Side-chain swaps in a minibinder against molybdate-binding periplasmic protein

Our target is molybdate-binding periplasmic protein, with this sequence: MKKLLALFLVTLSPIAWAASLNIYAASSMTNAVDELANEFTKKTGVQVVRVYGGSSSMARHIYQGAPADVFISANVKWVDYLVENGVVDKNNVSNIARNQLVLIKNNKVEDKPFKLNAKESWTQWLDDNRLAIGAVSSVPAGIYAKQSLESLGVWSSVKTHLAPVNNVRQVLALVERNEAPLGIVYRTDALASQDVDIIEAFPESTHDPIIYPLVKLTQREEVNMFAEFVHSQSGQSVLAKFGFLPSNGS

We start from this 90-residue minibinder: NSFELTEEDLEEIMKTIELFMKIIEKIVSQLSEDSELLKYFKWLYRQMAQFIKQIENGELSDEEIIDDFDLLVQMFKAFLKQYLAQKAQQ

Modelled complex:
């Protein structure tokens, strides 16, 4: 009778549901954050609710009182917005990952030497064809790409041979279909494809940093546990699996 | 920008949000005053009402409408899943 009453009282407690951890994350990190959340639940029993979207929209909702415990942004801009408006202390912000800008080709095309700072590499590979790229005025990956190409001194050789598109998925598709001989995407995009190869990574010194901050929005113990898990070797291994690079490398 | 929402798209979006708001009204009536889910659904209801108002007033670009609609749908599904899990203990 005492064992049945104790079991009955435990089963009536909704503590697990009330303790769900609410994570808002950049949609570009969906697969990685899903696995991080699943591994975290497996290790801790903490249930994780995940919402994915654009960093600007999520930051606005968080500012407006969204029930978010953790925010993982695709850039520092929207984290700075929350800090500057007093939503969060900067001491609750940490960088969990970096990405890389990479040059890709179709995986059926023969590997040949390519030097990112050599105009001849670009003209020989492009020939009369075009470089698949995000629109350099509006698509973040395209903006990074133009910065890198300018810094490398090759923008003049490339700028008349662009195939601008609206997002990195369309860049990837053009290269996968062999409709463009070269494309510029994130390392994470390239590694998710079975049909492209990375030719070279753009030096990080040639563009603005591509970093992913994590923000602890509440003081719940589960928030600290999740942040610590993401920074742990296990969490970083999940991020590396999807092609992200560690943020520690100063 | 090649993407544009038609008037039919906007009507469908608003009808979907209004349906979710009606479902939330029923859920809120069934939740205890101290429930965290009650706080979540009340907040979400206010965001949905604001979203419809912003669309009607022309305050959002097509991209903003798509982003906010997707987020509101995700939040609704997430909170609904938590609610149904609590009820499943019958």
């Amino acid at each position: 009778m005492k064992k049945l009453l104790a079991l009955f009282l435990v089963t009536l407690s909704p503590i697990a549901w009330a303790a769900s951890l609410n994570i808002y994350a950049a949609s570009s990190m969906t697969n990685a954050v899903d696995e991080l959340a699943n591994e975290f639940t497996k290790k801790t029993g903490v249930q994780v609710v995940r919402v994915y979207g654009g960093s600007s929209s999520m930051a606005r909702h968080i500012y407006q009182g969204a029930p978010a415990d953790v925010f993982i942004s695709a850039n520092v801009k929207w984290v700075d917005y929350l800090v500057e408006n007093g939503v969060v202390d900067k001491n609750n912000v940490s960088n969990i990952a970096r990405n890389q800008l990479v040059l890709i080709k179709n995986n059926k095309v023969e590997d040949k030497p390519f030097k990112l700072n050599a105009k001849e590499s670009w003209t020989q590979w492009l020939d009369d064809n075009r470089l698949a790229i995000g629109a350099v005025s509006s698509v973040p990956a395209g903006i990074y790409a133009k910065q890198s190409l300018e810094s490398l001194g090759v923008w003049s050789s490339v700028k008349t041979h662009l195939a601008p598109v609206n997002n990195v998925r369309q860049v990837l598709a053009l290269v996968e279909r062999n409709e463009a001989p070269l494309g510029i995407v994130y390392r994470t995009d390239a590694l998710a494809s079975q049909d492209v190869d990375i030719i070279e990574a753009f030096p990080e010194s040639t563009h603005d940093p591509i970093i992913y901050p994590l923000v602890k929005l509440t003081q719940r113990e589960e928030v600290n546990m999740f942040a610590e898990f993401v920074h742990s070797q296990s969490g970083q291994s999940v991020l590396a699996k999807f092609g992200f690079l560690p943020s520690n490398g100063s | 920008n090649s993407f544009e929402l038609t008037e039919e798209d906007l009507e469908e979006i608003m009808k979907t949000i209004e349906l979710f708001m009606k479902i939330i009204e029923k859920i809120v009536s069934q939740l205890s005053e101290d429930s965290e889910l009650l706080k979540y659904f009340k907040w979400l209801y206010r965001q949905m009402a604001q979203f419809i108002k912003q669309i009607e007033n022309g305050e959002l670009s097509d991209e903003e409408i798509i982003d906010d609609f997707d987020l509101l749908v995700q939040m609704f599904k997430a909170f609904l899943k938590q609610y149904l899990a609590q009820k499943a203990q019958q």

Every structure and binding effect described here is a computed prediction, and none comes from a measurement.

We begin with the starting design as the current lead and make two swaps in its third helix, D67->Y/D70->I. The predicted effect on binding is strongly unfavorable. Beforehand, the binder's D67 just grazes the target's S57, and D70 just grazes the target's Y52. Afterwards, the binder cannot be placed on the target with any confidence. Larger, greasier side chains may fit poorly at this edge of the interface, but this mutant alone cannot tell us which swap is responsible.

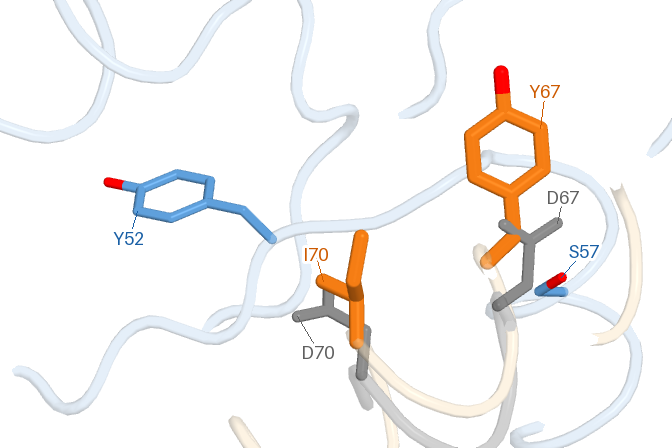
Here is D67->Y/D70->I near the target's Y52 and S57, with old side chains in gray, new ones in orange and target residues in blue. In every panel, a dashed line is a polar contact in that particular model; the description keeps to bonds found in a majority of the models.

Now take D67->Y by itself. This mutant is predicted to be a weaker binder than the current lead. The tyrosine only brushes the target's S57, as the aspartate does, so we give up a charge and the ring finds nothing new to rest against. The drop is smaller than with the pair, which suggests that the swap at binder position 70 adds harm of its own.

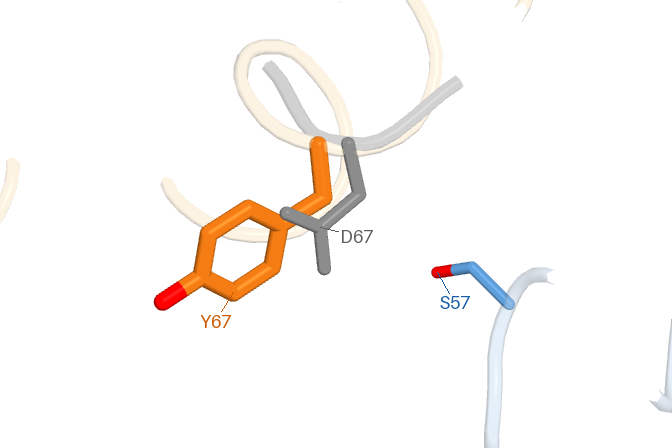
This is D67->Y beside the target's S57.

Moving to the binder's second helix, we try Q47->L. With this swap in place, the modelled binder plausibly holds the target about as well as the current lead. The glutamine makes only glancing contact with the target's Q64, whereas leucine settles against the target's H61. Meanwhile the binder's L71 picks up the target's V51, but the binder's W43 loses its packing against H61. The gains and the loss may simply cancel, and we keep the glutamine.

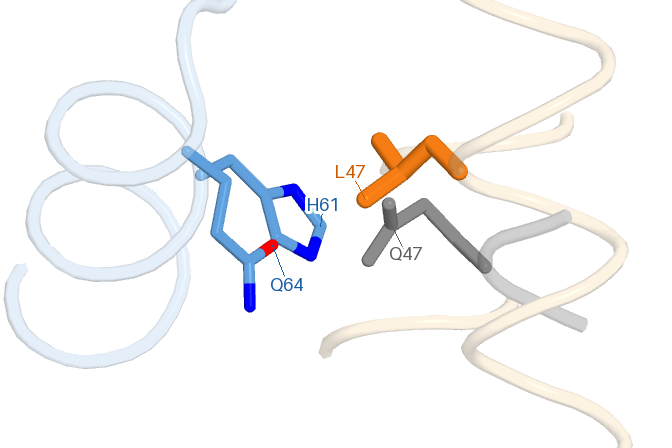
Here we see Q47->L with the target's H61 and Q64.

Next comes K26->V, in the binder's first helix, which seems not to matter for predicted binding. Neither the long, charged lysine nor the short, branched valine makes lasting contact with the target, so the change in chemistry presumably goes unfelt at the interface.

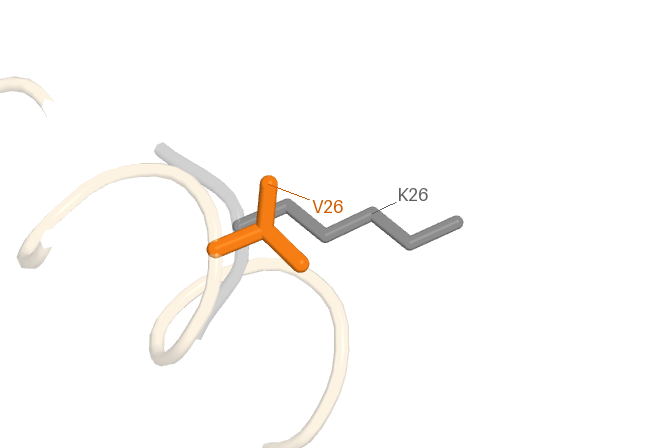
This is K26->V, with no target residue near enough to be drawn.

When we introduce S32->P into a loop of the binder, it has essentially no effect on computed binding. Proline restricts the backbone and can stiffen a loop, but neither it nor the serine engages the target steadily. The starting design remains the current lead.

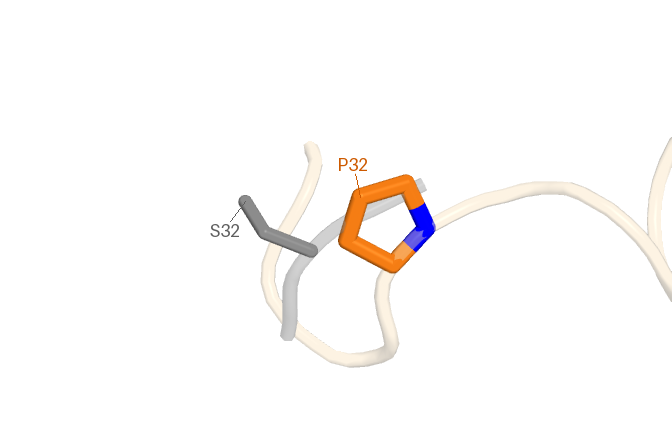
This view shows S32->P, with no target residue in range.

Back in the binder's second helix, we make Q50->N, and the prediction is neutral. The glutamine only skims the target's Q64. Asparagine carries the same amide on a side chain one carbon shorter, and has no stable contact at all. That light touch apparently contributes little in this design.

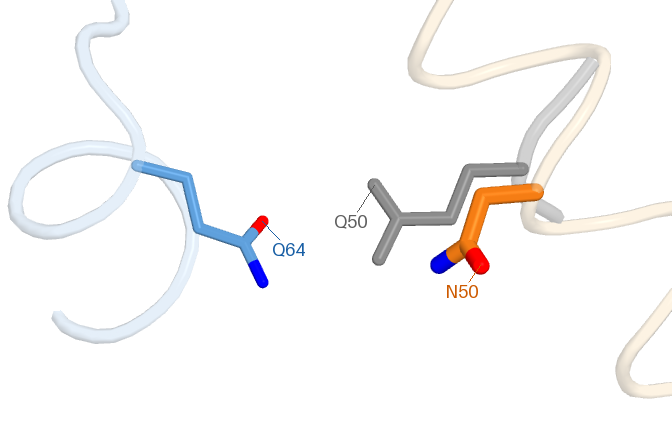
Here is Q50->N next to the target's Q64.

The Q82->R/Q86->E mutant, altered toward the end of the third helix, is predicted to bind much like the current lead. The binder's Q82 lies against the target's V49, while the arginine instead forms a hydrogen bond to the target's S20. Binder position 86 has no persistent contact before or after. It looks like an even trade of packing for a polar contact, and neither swap is carried forward.

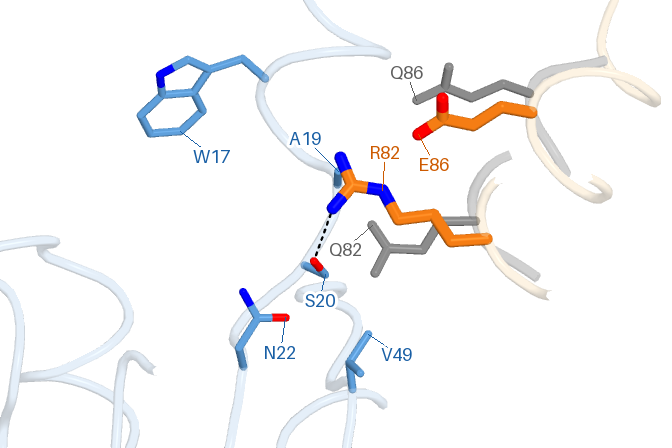
Here Q82->R/Q86->E appears with the target's W17, A19, S20, N22 and V49.

A turn earlier in the same helix, we try A78->V. With valine there, the binder plausibly binds the target better, according to the prediction. Alanine's lone methyl group hardly reaches the target's V49, but valine nestles against it. The likely reason for the gain is that a slightly larger hydrophobic side chain closes a gap opposite a hydrophobic partner. This mutant becomes the current lead.

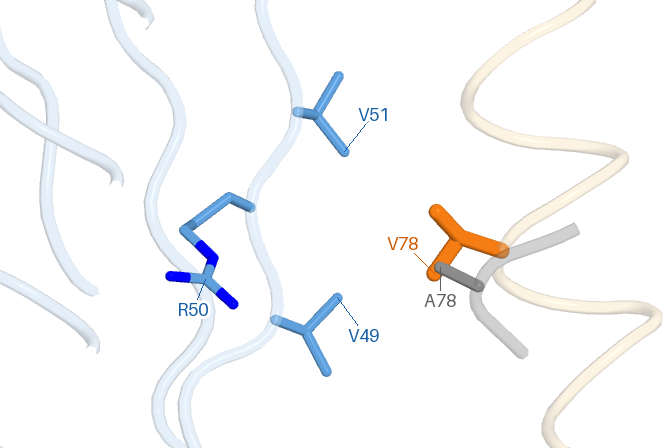
This is A78->V with the target's V49, R50 and V51.

On that background we make Q47->M in the second helix, and it seems to help predicted binding. The glutamine only brushes the target's H61 and Q64, whereas methionine packs against Q64. Contacts also appear along the third helix: the binder's D67 hydrogen-bonds to the target's S57 and the backbone of its G54, and the binder's L71 meets the target's G53.

Why would methionine help when leucine does not? Hydrophobicity alone seems insufficient. The longer, unbranched side chain may reach Q64 without disturbing the binder's W43, although the two swaps are made on slightly different backgrounds. The current lead now carries Q47->M/A78->V.

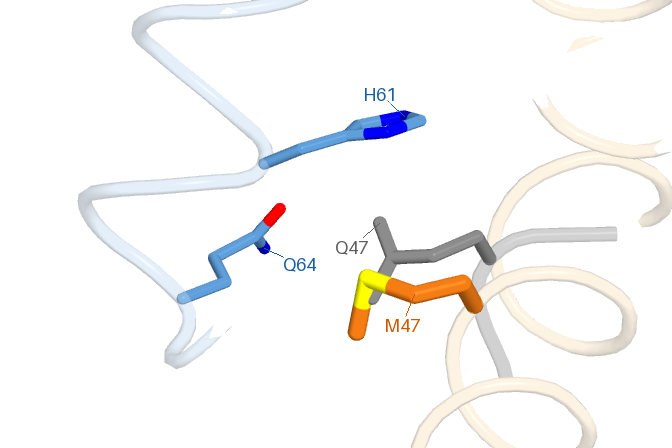
Here we see Q47->M alongside the target's H61 and Q64.

Introducing E64->M into the binder's third helix leaves computed binding about where it is. The glutamate has no steady partner, and the methionine only grazes the target's R60. The binder shifts on the target, losing the hydrogen bonds from its D67 and the contact between its L71 and the target's G53. Since this brings no evident penalty, those contacts may be dispensable. The current lead stays as it is.

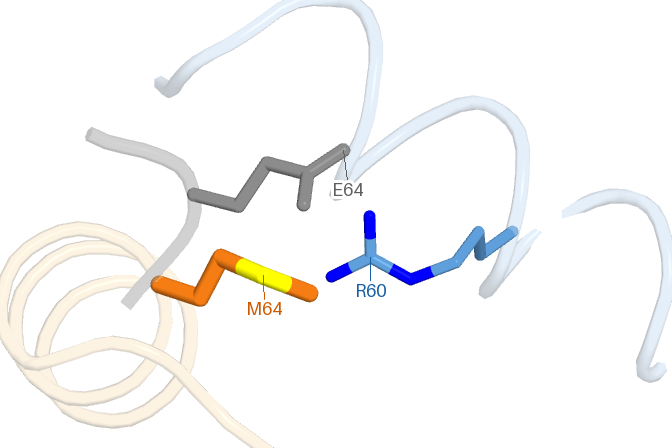
This is the binder's E64->M near the target's R60.

Now consider W43->L, in the second helix. The prediction is very unfavorable. The tryptophan spreads across the target's H61, G65, A66 and P67, where a helix runs into a loop, and donates a hydrogen bond to the backbone of the target's Q64. Leucine keeps only G65 and A66, and its side chain cannot form that bond.

The neighbors feel it too. The binder's M47 moves from the target's Q64 to H61, the binder's Q50 loses a hydrogen bond it has by now formed to Q64, and the binder's M75 leaves the target's V51. We can infer that the broad indole ring both covers this patch and seats the residues around it, so the tryptophan stays.

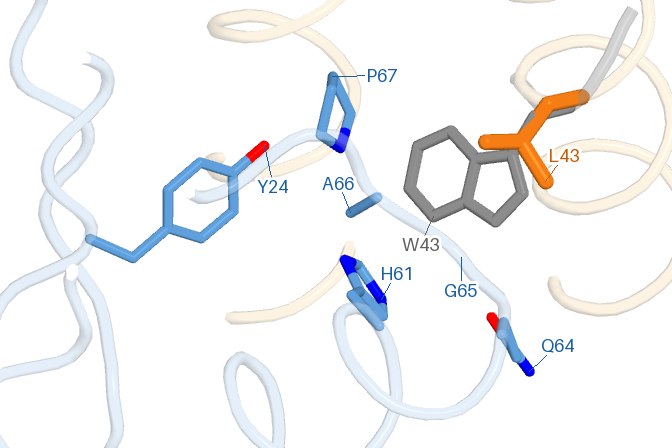
Here is W43->L among the target's Y24, H61, Q64, G65, A66 and P67.

The Q74->F mutant, in the third helix, is expected to be a much weaker binder than the current lead. The glutamine rests against the target's V51 and hydrogen-bonds to the backbone of its Y52, both in a strand. Phenylalanine preserves the packing but offers that backbone no polar partner. The binder's D67 hydrogen bonds and its L71 contact with the target's G53 also disappear, but E64->M sheds those harmlessly. The missing bond to Y52, perhaps with the ring's bulk, is the likelier cause.

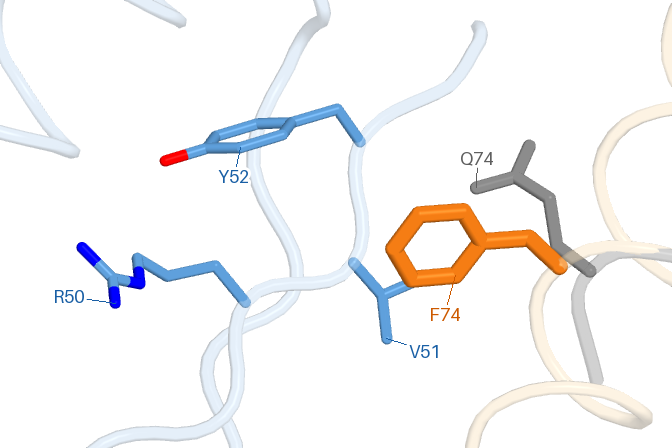
This view shows Q74->F with the target's R50, V51 and Y52.

With L72->A in the same helix, the modelled binder plausibly binds far worse than the current lead. Leucine leans on the target's H61, and alanine makes no lasting contact. The binder's D68 gains a hydrogen bond to H61, but its M47 and Q50 both let go of the target's Q64, and its L71 leaves the target's G53. Because the losses reach into the second helix, the leucine may also help hold the binding face in shape.

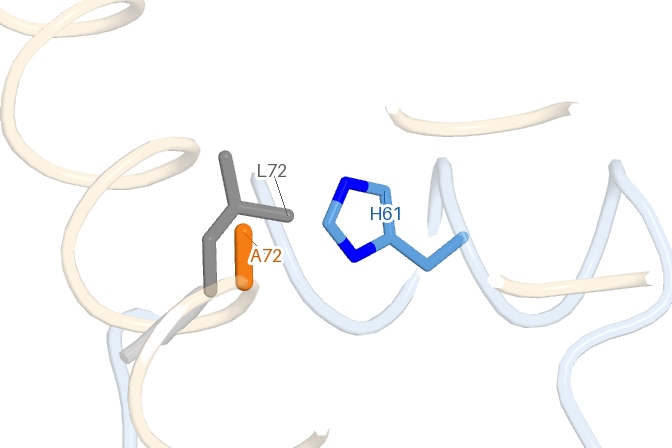
Here we have L72->A beside the target's H61.

Staying in the third helix, we try D70->L, which seems to hurt predicted binding. The aspartate lightly touches the target's Y52, and leucine finds no steady contact. The binder's D67 hydrogen bonds and its L71 contact with the target's G53 vanish again, but those changes do not really explain the result. It does agree with our earlier suspicion about isoleucine here, and we keep the aspartate.

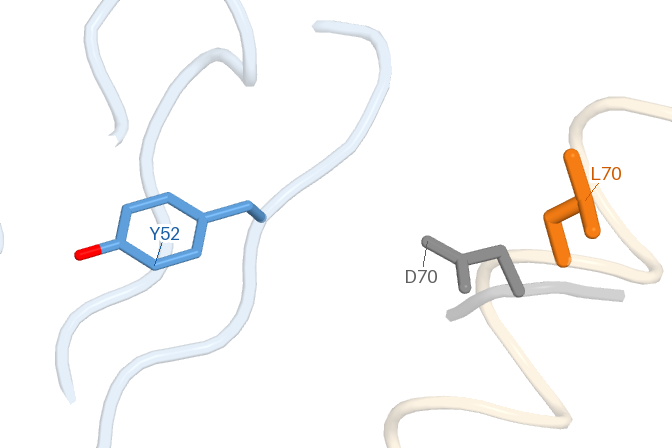
This is D70->L near the target's Y52.

Next we introduce Y40->H/E64->M, in the binder's second and third helices respectively, and the pair improves predicted binding. Histidine lies against the target's P67, just as tyrosine does. The methionine again skims the target's R60, and the same contacts from the binder's D67 and L71 drop away.

Since E64->M alone is neutral on this same lead, the comparison points to Y40->H, either by itself or in cooperation with the methionine. A smaller, more polar ring may suit the spot beside the proline, but the contacts do not show why. Both swaps go into the current lead.

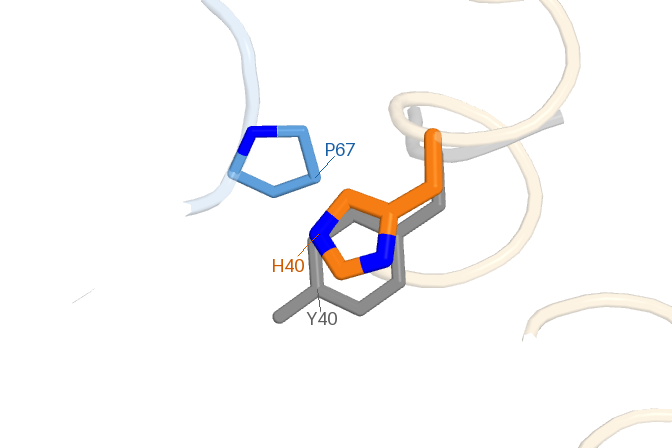
Here is Y40->H next to the target's P67.

We turn to D68->S, in the third helix, and the computed effect is unfavorable. The aspartate forms a hydrogen bond with the target's S57 and a salt bridge with its R60. Serine, shorter and uncharged, merely grazes S57. The binder's D67 recovers its hydrogen bonds to the target's G54 backbone and S57, but apparently these cannot replace a negative charge placed against the arginine. We retain D68.

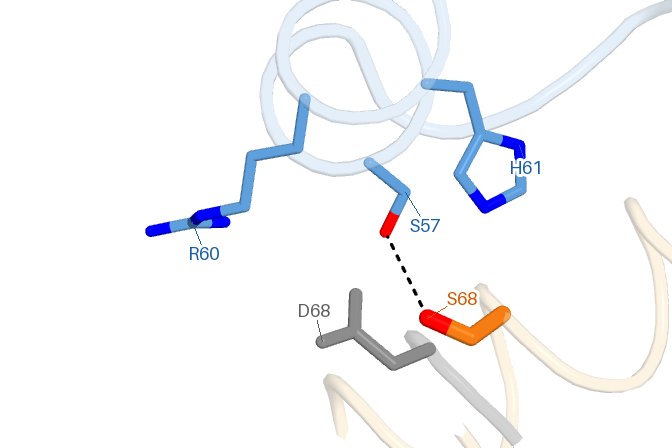
This view shows D68->S with the target's S57, R60 and H61.

The F3->L/L71->W mutant is predicted to be a far weaker binder than the current lead. The binder's F3 sits in a loop with no stable target contact, while its L71, in the third helix, tucks against the target's S57, M58 and H61. With both swaps, no reliable placement on the target emerges. Tryptophan may well be too large for the space leucine fills, but neither swap is tried alone, so we cannot assign the blame. Neither is kept.

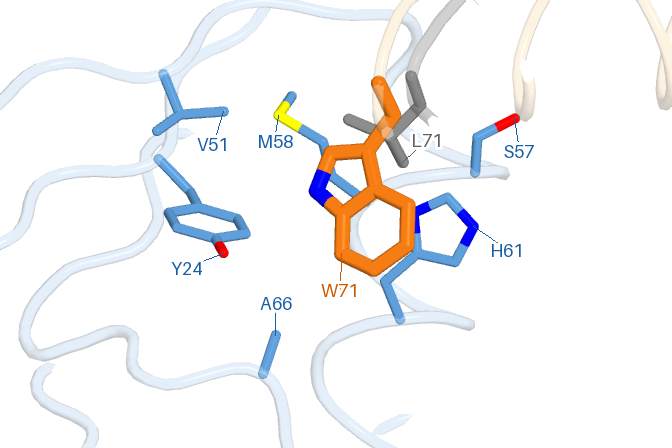
Here is L71->W among the target's Y24, V51, S57, M58, H61 and A66.

The best design overall therefore carries Y40->H/Q47->M/E64->M/A78->V. It is predicted to bind far better than the starting design, and its interface is modelled with confidence.

Here is its sequence: NSFELTEEDLEEIMKTIELFMKIIEKIVSQLSEDSELLKHFKWLYRMMAQFIKQIENGELSDEMIIDDFDLLVQMFKVFLKQYLAQKAQQ

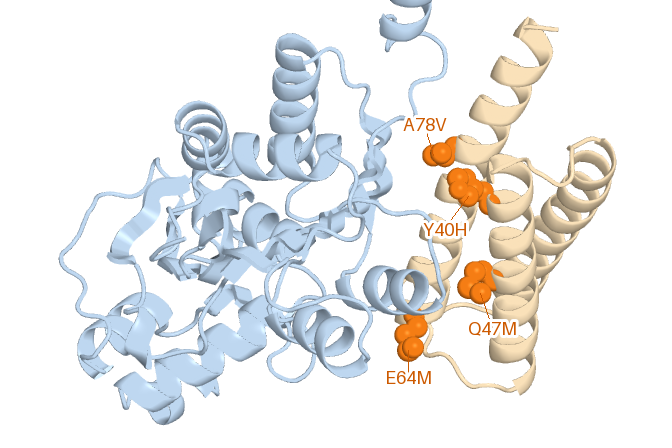
This is the whole final complex, with the target in pale blue, the binder in pale orange and the side chains that differ from the start as orange spheres.

So what does this target want from a binder? On the binder's second helix, the predictions favor tryptophan at 43, a broad ring that covers the target's H61 and G65 to P67 while bonding to the backbone of Q64. They favor a flexible methionine at 47, against the target's H61 and Q64, and histidine at 40, against its P67, at least with methionine at binder position 64. The binder's Q50 adds a hydrogen bond to the target's Q64, though its importance is unclear.

On the third helix, the predictions favor an acidic side chain at 68 for the target's S57 and R60, and glutamine at 74 for the backbone of its Y52. Around these belong medium-sized hydrophobic residues: leucine at 71 against the target's helix, valine at 78 against its V49, and leucine at 72, perhaps mainly as support. The binder's M75 and F79 also pack around the target's P67, though neither is varied here.

The predictions argue against shrinking binder positions 43 or 72, removing the charge at 68 or the hydrogen bond at 74, and putting bulky hydrophobic groups at 67 or 70. A much larger residue at 71 is suspect too. What they favor is a closer fit from modest changes in side-chain size, with the polar anchors left in place.